# Reshaping a nanobody against serine/threonine kinase 19

The target is serine/threonine kinase 19, a protein from jawed vertebrates. The site considered here is a mix of helices and loops, with a small contribution from strands.

Target sequence: MSRKRHRMVPETLGLKRRRERGPVHADPLRGESGSARAALAELVQLFPRGLFEDALPPIVLRSQVYSLVPDRTAADRQLRELQEQGEIRVVQLGFDLDAHGIIFTEDYRTRVLKACDGRPCVVAVQKFLTSVLPTCGDLSFQQDQMMKTFGFRDSEITQLVNAGVLTVRDAGSWWLAVPGAGRFIKYFVKGRQAVLGMVRRAKYRELHLSELLGRRAPAAVRLGLAYHVHDLIGAQLVDCISTTSGTLLRLPET

Starting nanobody: DVQLVESGGGLVQPGGSLRLSCAASGFTSSLPSMGWFRQAPGKEREFIGAINLILEIPFYAVSVKGRFTISRDNSKNTLYLQMNSLRPEDTAVYYCAANGRSDSRGGTYSYWGQGTLVTVSS

Co-folded model of the target and the binder:
């Protein structure tokens, strides 16, 4: 479950006036979480499942959601609602302070079970998926929580770590993890820098989006150019400029 | 003077098609997203689909994916919703919406049209 967040004070820019909002509902979060859900479903298609031989659940980055749902505050609220409803899991990927992966809960469960099939850890993993995932949306777990609240023994927790479902955070605490995600993280870090470099080295340090997406992906871009473009736009690592000939990507001023 | 005006609603038989339009005026050229919502009598507002105007990528709710298509005519500043294979449960008031920048209210869409009624009945 998400904890209280500090609100960003939005910058007041360029809005001339607003029309009256549409129909009034009792729950302002209901209905609007549908746009984040739809965005996630679209973004899942960018994940290169074949690269990982279907061993990983599709991972969507929080930054990619912002490329489709541009109001970050609204996107975060909608994602929190989906997480509280148990439809998605948020995992810490560890390659920067705010690096969060988003996975549909059913995809996580399915792929994790498949990854541990026929292994000794399968019983501990099944227990985790049935006892913990439906009732707890936390990104990390404490020893007392695992042992007293969820009834895990030390040996079962060790099996979850060996399976890659948990990774060590500190003594007596663990992050929720995705088995086999190490390759994904490695490819993502390298690919992000490579695509940024393509924009940096382009004439005038700007590049048409259609031209970029039409290129053969460099060897360092294992996840695909589109995967990274959504990330770069949503993370505000590039600016998008609309022109009569299409969208330009340009490095933001520092 | 920012305005969104929907049109094209009406009565249609099951299995039929209808095309809704949303004319946008008074906006700057930097709108990041526009979308369609609907509300049936006695039900909550439902997201139908949206298009990111920067990436030009539409995305849709599961309930309409494959049947509804969103498109845009930049020369007329108009958003379209093509609705095919209509069913009685598609009966609703359809609203066009757009996202403005720096909206402190936290909603995805800051601007809304007045709505246009679509009735699907035999």

The site includes the target's loop from S67 to D71, helical stretches around A38, R77 and I233, and the strand residue C240. Numbering runs sequentially along each chain rather than following an antibody scheme. All structures and outcomes here are computed, with no experimental check.

Each round makes one substitution in the incumbent, the best nanobody so far, and compares the two.

## Round 1: F to L at position 59

The nanobody's F59, in CDR2, rests against target residues S35, A38, A39, E42 and L68. Leucine is predicted to diminish binding. The variant has no reliable placement on the target, but a smaller side chain plausibly spans the gap between helix and loop less well than a flat ring.

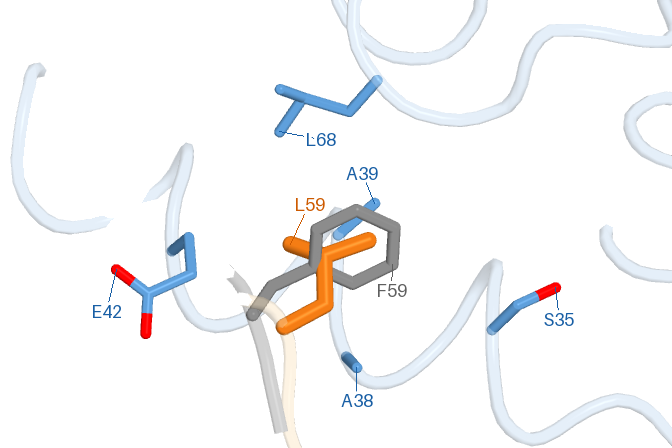
F to L at position 59, with the old side chain gray, the new one orange, and target residues S35, A38, A39, E42 and L68 blue. Each close-up shows one of several predicted models, with close polar atoms joined by dashes; the text counts only contacts that most of the models share.

## Round 2: N to L at position 99

N99, in CDR3, only grazes the target's P70 and D71. Leucine here is expected to hurt. No dependable pose emerges, though one possibility is that its bulkier, branched tip needs more room than this spot offers.

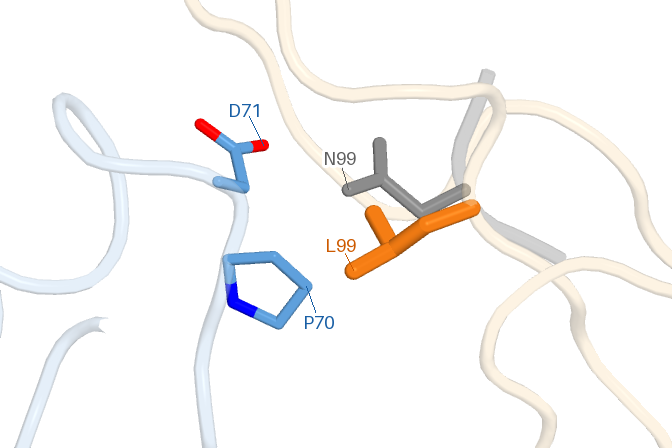
N to L at position 99, beside target residues P70 and D71.

## Round 3: I to M at position 57

I57, in CDR2, leans on the target's L68. With methionine, predicted affinity decreases, and the new contacts are uncertain. Both side chains are hydrophobic, which suggests that isoleucine's compact, branched shape matters too.

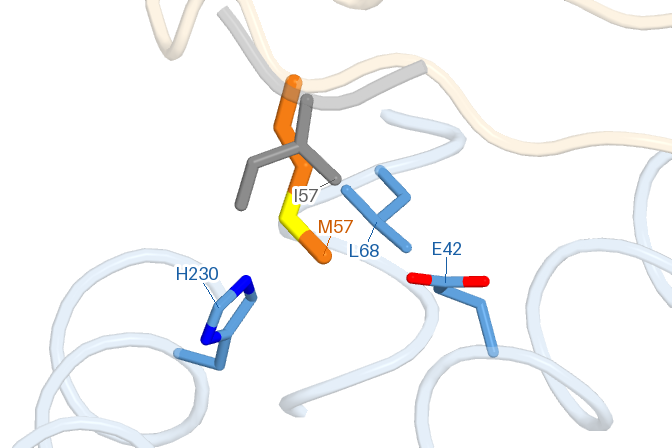
I to M at position 57, with target residues E42, L68 and H230.

## Round 4: S to R at position 33

The small S33 of CDR1 sits against the target's P70. With arginine, the modelled interaction gets weaker. The nanobody cannot be placed with confidence, but a long, charged side chain is probably awkward so close to a proline ring.

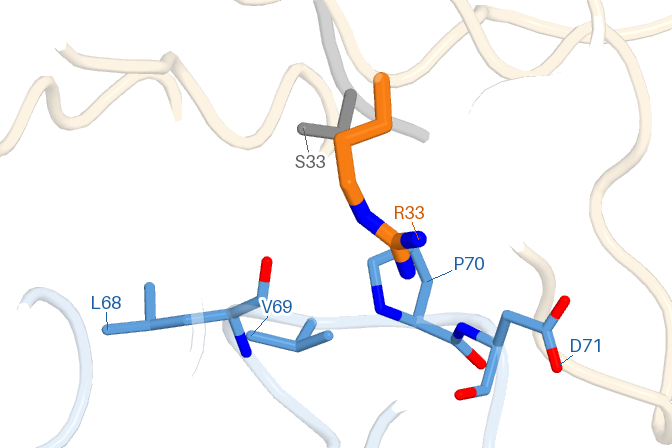
S to R at position 33, overlaid on the earlier pose near target residues L68, V69, P70 and D71.

## Round 5: T to Y at position 108

T108, in CDR3, forms a hydrogen bond with the target's Q78. Tyrosine is predicted to diminish binding greatly, and leaves no trustworthy pose. It also carries a hydroxyl, but on the far end of a large ring, likely too far out to make the same bond.

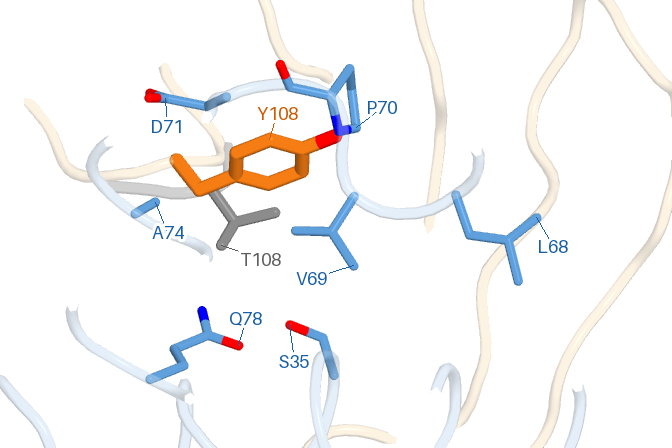
T to Y at position 108, overlaid on the earlier pose among target residues including P70, D71, A74 and Q78.

## Round 6: R to K at position 101

R101, in CDR3, has no consistent contact with the target. Lysine leaves predicted affinity about the same, and the starting design remains the incumbent. The pose moves, yet lysine finds no steady partner either, so trading one positive side chain for another seems to matter little here.

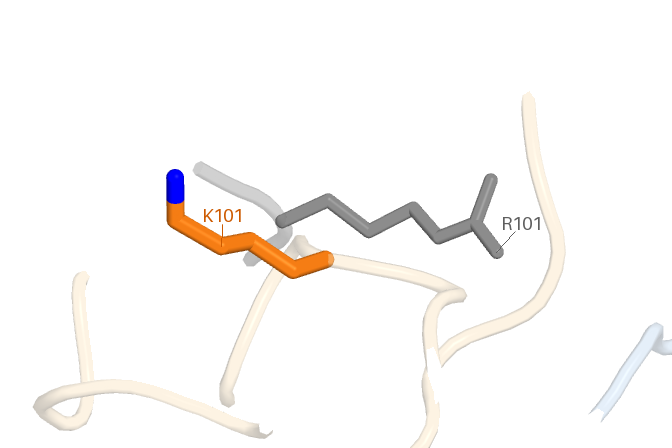
R to K at position 101, with the old binder overlaid on the new pose and no target residue near enough to draw.

## Round 7: N to A at position 99

Alanine now replaces the CDR3 asparagine that brushes the target's P70 and D71. The substitution is expected to help, and this variant becomes the incumbent. The nanobody repositions, with A99 just skimming P70. Since leucine fares worse and alanine better, the gain may come from making room beside the target loop.

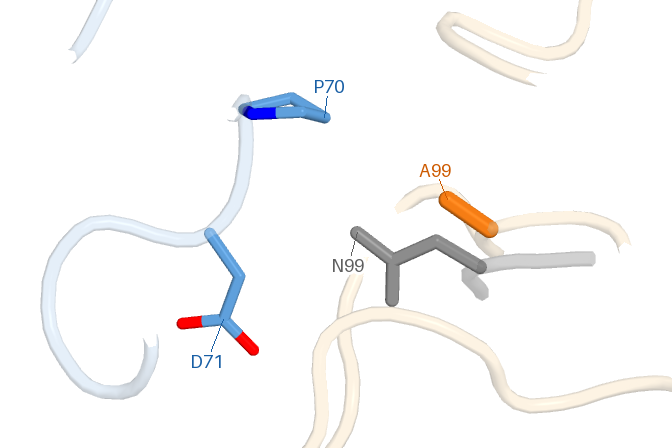
N to A at position 99, beside target residues P70 and D71.

## Round 8: G to E at position 106

G106, in CDR3, hydrogen bonds through its backbone to the target's R77. With glutamate, predicted affinity decreases sharply, and no convincing pose is found. An acid near arginine looks attractive on paper, but this particular side chain may not fit the loop's arrangement against the target.

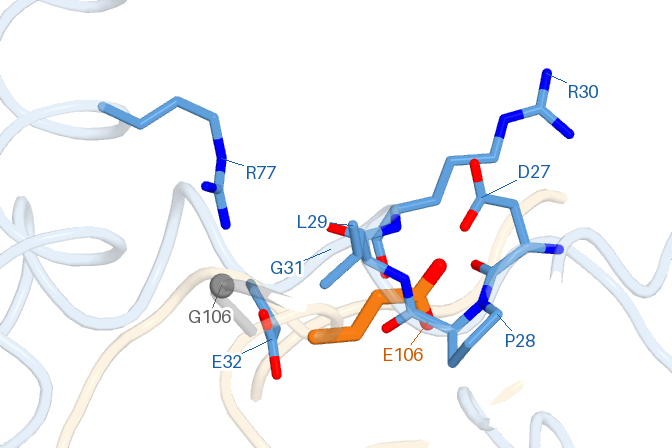
G to E at position 106, overlaid on the earlier pose with target residues D27 through E32 and R77.

## Round 9: R to I at position 105

In the incumbent, CDR3's R105 lies against the target's P28. Isoleucine is expected to hurt. Its contacts cannot be assigned reliably, but a short, branched residue may lack the reach and flexibility that let arginine meet this target loop.

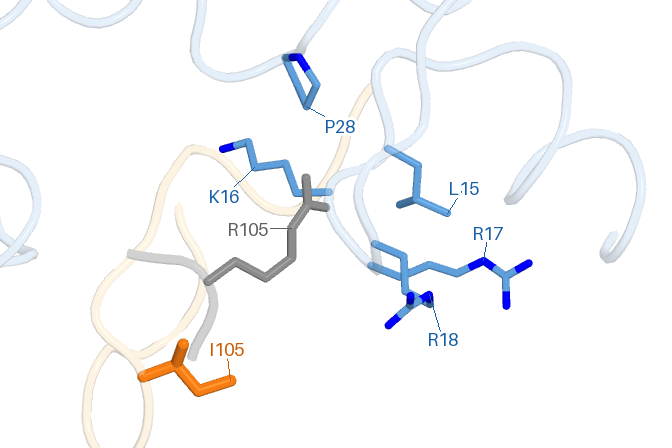
R to I at position 105, overlaid on the earlier pose with target residues L15 through R18 and P28.

## Round 10: I to E at position 54

I54, in CDR2, nestles against the target's C240, while its backbone hydrogen bonds to T247. With glutamate, the modelled interaction gets much weaker and the pose becomes uncertain. The likely cost is putting a charge, which prefers water, where a hydrophobic side chain covers the cysteine.

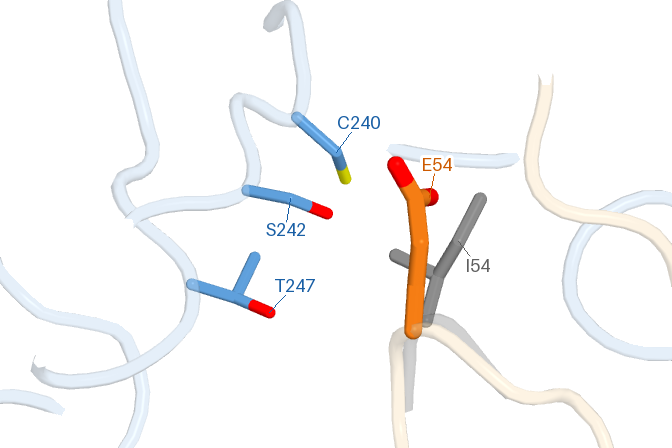
I to E at position 54, overlaid on the earlier pose with target residues C240, S242 and T247.

## Round 11: L to N at position 55

The neighbouring L55 contacts the target's S67 and I233. Asparagine is predicted to diminish binding by a wide margin. There is no reliable pose to inspect, but a polar amide is presumably a poor partner for the hydrocarbon side chain of I233.

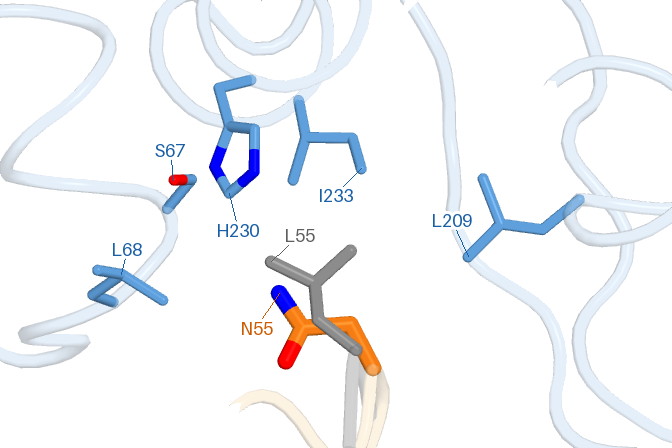
L to N at position 55, overlaid on the earlier pose with target residues S67, L68, L209, H230 and I233.

## Round 12: G to D at position 106

Aspartate takes the place of the glycine whose backbone bonds to the target's R77. Predicted affinity is essentially unchanged, so the incumbent keeps glycine. In an altered pose, D106 makes only glancing contact with the target's E32 and R77. Neither negative charge nor losing glycine can alone explain the glutamate result, then. Glutamate's extra length may matter, though the contacts do not settle it.

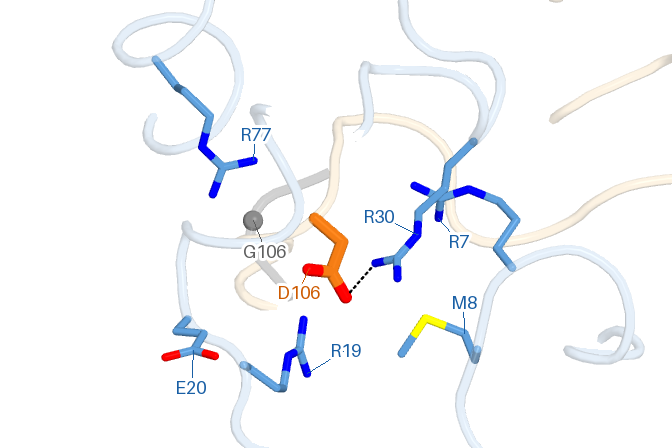
G to D at position 106, with the old binder overlaid on the new pose and target residues R7, M8, R19, E20, R30 and R77.

## Round 13: P to A at position 58

P58 lies between I57 and F59 in CDR2 and scarcely reaches the target's E42. Alanine is predicted to boost binding greatly, and joins A99 in the new incumbent. The pose adjusts, but A58 has the same faint contact with E42, so its own contacts do not explain the gain. Removing proline's backbone constraint may let the neighbouring side chains settle better.

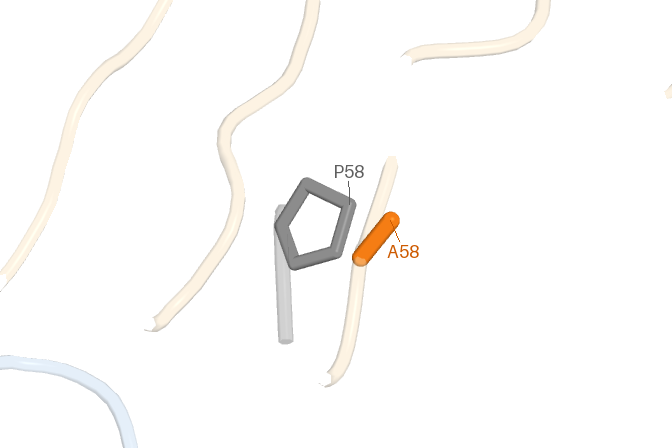
P to A at position 58, with no target residue near enough to draw.

## Round 14: F to Y at position 59

The nanobody's F59 now lies across target residues A38, A39, E42 and L68. With tyrosine, the modelled interaction holds about steady, and phenylalanine stays. Y59 meets the same residues despite a shift in pose, suggesting that the ring does the work and the hydroxyl adds little.

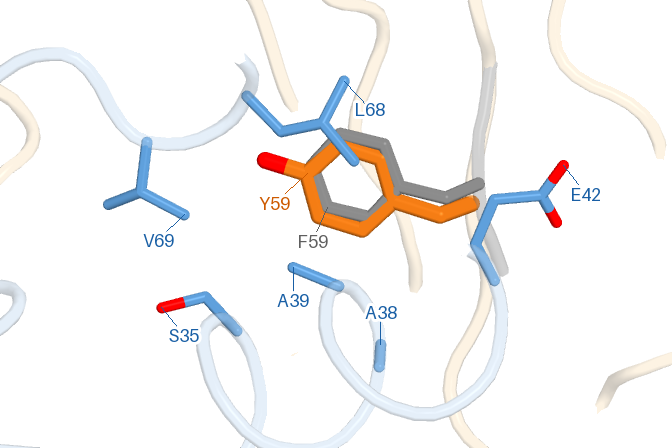
F to Y at position 59, with target residues S35, A38, A39, E42, L68 and V69.

## Round 15: I to N at position 57

The incumbent's I57 touches both E42 and L68 on the target. Asparagine is expected to hurt badly. N57 instead hydrogen bonds to the target's H230, the nanobody moves, and its T108 loses the bond to the target's Q78. The new polar contact apparently cannot repay the lost packing and the disruption elsewhere.

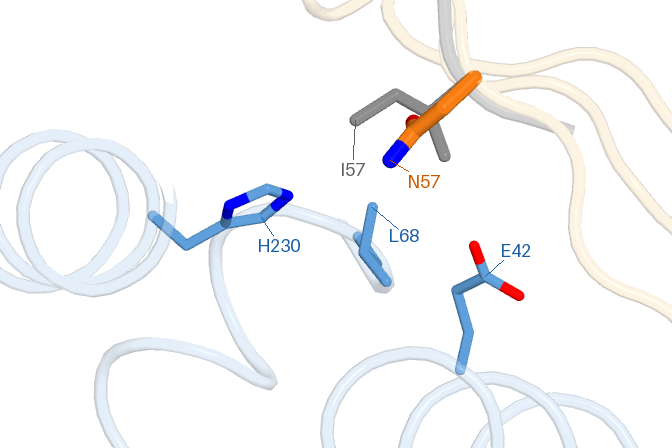
I to N at position 57, with target residues E42, L68 and H230.

## Round 16: F to M at position 59

Methionine replaces the ring that covers the target's A38, A39, E42 and L68. Predicted affinity decreases. M59 keeps those partners in a shifted pose, while the nanobody's F47 gains contact with the target's E32 and its K65 forms a salt bridge with the target's E42. Added contacts need not mean a better design: taken with leucine and tyrosine, this result points to a preference for an aromatic ring.

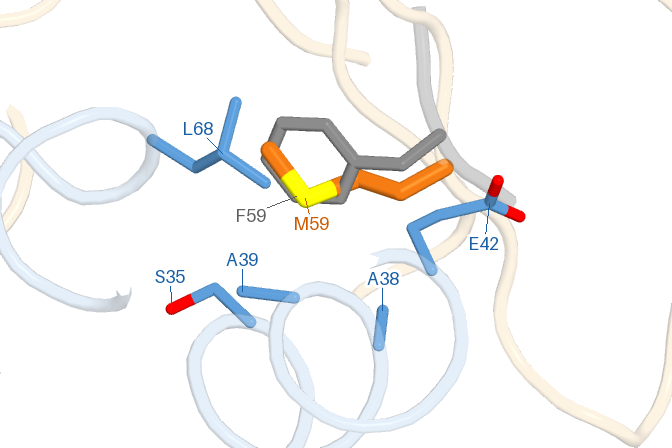
F to M at position 59, with target residues S35, A38, A39, E42 and L68.

## Round 17: N to P at position 52

N52, in CDR2, hydrogen bonds to the backbone of the target's S67 and L68 and also presses against L68. With proline, the modelled interaction gets far weaker. P52 still touches L68 but makes none of those bonds, probably the main cost. As the pose changes, the nanobody's A99 and Y109 settle onto the target's P70, while its P32 leaves P70 and its I57 leaves L68.

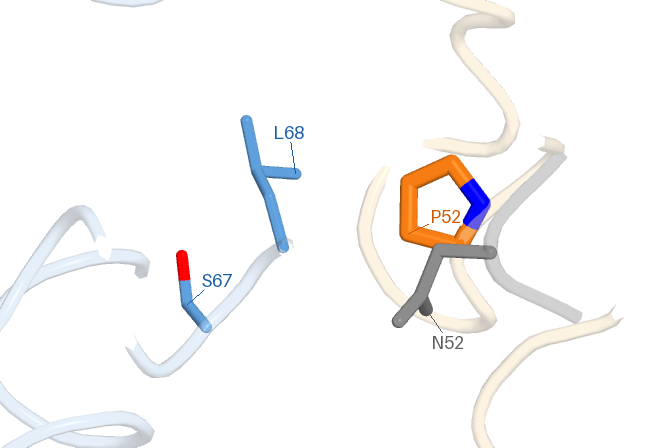
N to P at position 52, with target residues S67 and L68.

## The final design: N to A at position 99 and P to A at position 58

The best design in the series is the variant from round 13, which carries both alanines.

Final nanobody: DVQLVESGGGLVQPGGSLRLSCAASGFTSSLPSMGWFRQAPGKEREFIGAINLILEIAFYAVSVKGRFTISRDNSKNTLYLQMNSLRPEDTAVYYCAAAGRSDSRGGTYSYWGQGTLVTVSS

Its predicted binding is far stronger than that of the start, although the modelled interface carries only moderate confidence. The starting salt bridge between the nanobody's E44 and the target's R30 is absent, so it appears dispensable.

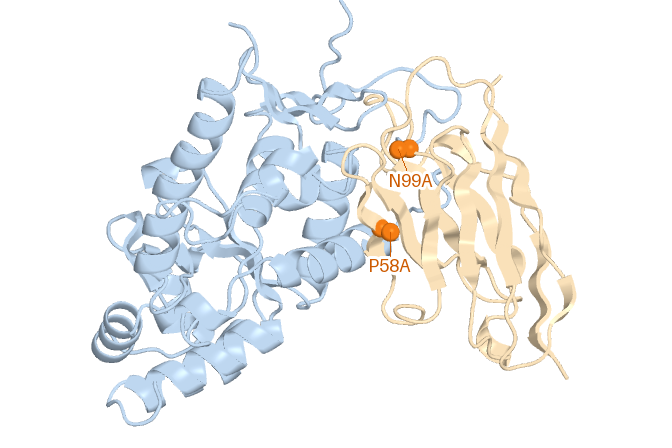
The whole final complex, with the target pale blue, the binder pale orange, and the side chains changed at positions 58 and 99 as orange spheres.

## What this target wants from a binder

The predictions favor an interface built largely on CDR2. Its positions 54, 55 and 57 suit branched hydrophobic side chains, facing the target's C240, I233 and L68 respectively. Position 59 does best with phenylalanine or tyrosine, bridging the target's A38 helix and L68, and position 52 with an asparagine that bonds to the target's backbone.

Around that core, the favored nanobody sets P32 and S33 against the target's P70, and framework residue F47 against G34, S35 and A38. In CDR3, it keeps a long arginine at 105, glycine at 106 (aspartate is tolerated) by the target's R77, and threonine at 108 for the bond to Q78. Alanine is preferred at positions 58 and 99, even though both hardly touch the target.

The predictions argue against polar or charged replacements in the hydrophobic part of CDR2, methionine at 57, non-aromatic residues at 59, proline at 52 or 58, glutamate at 106, and extra bulk at 33, 99 or 108.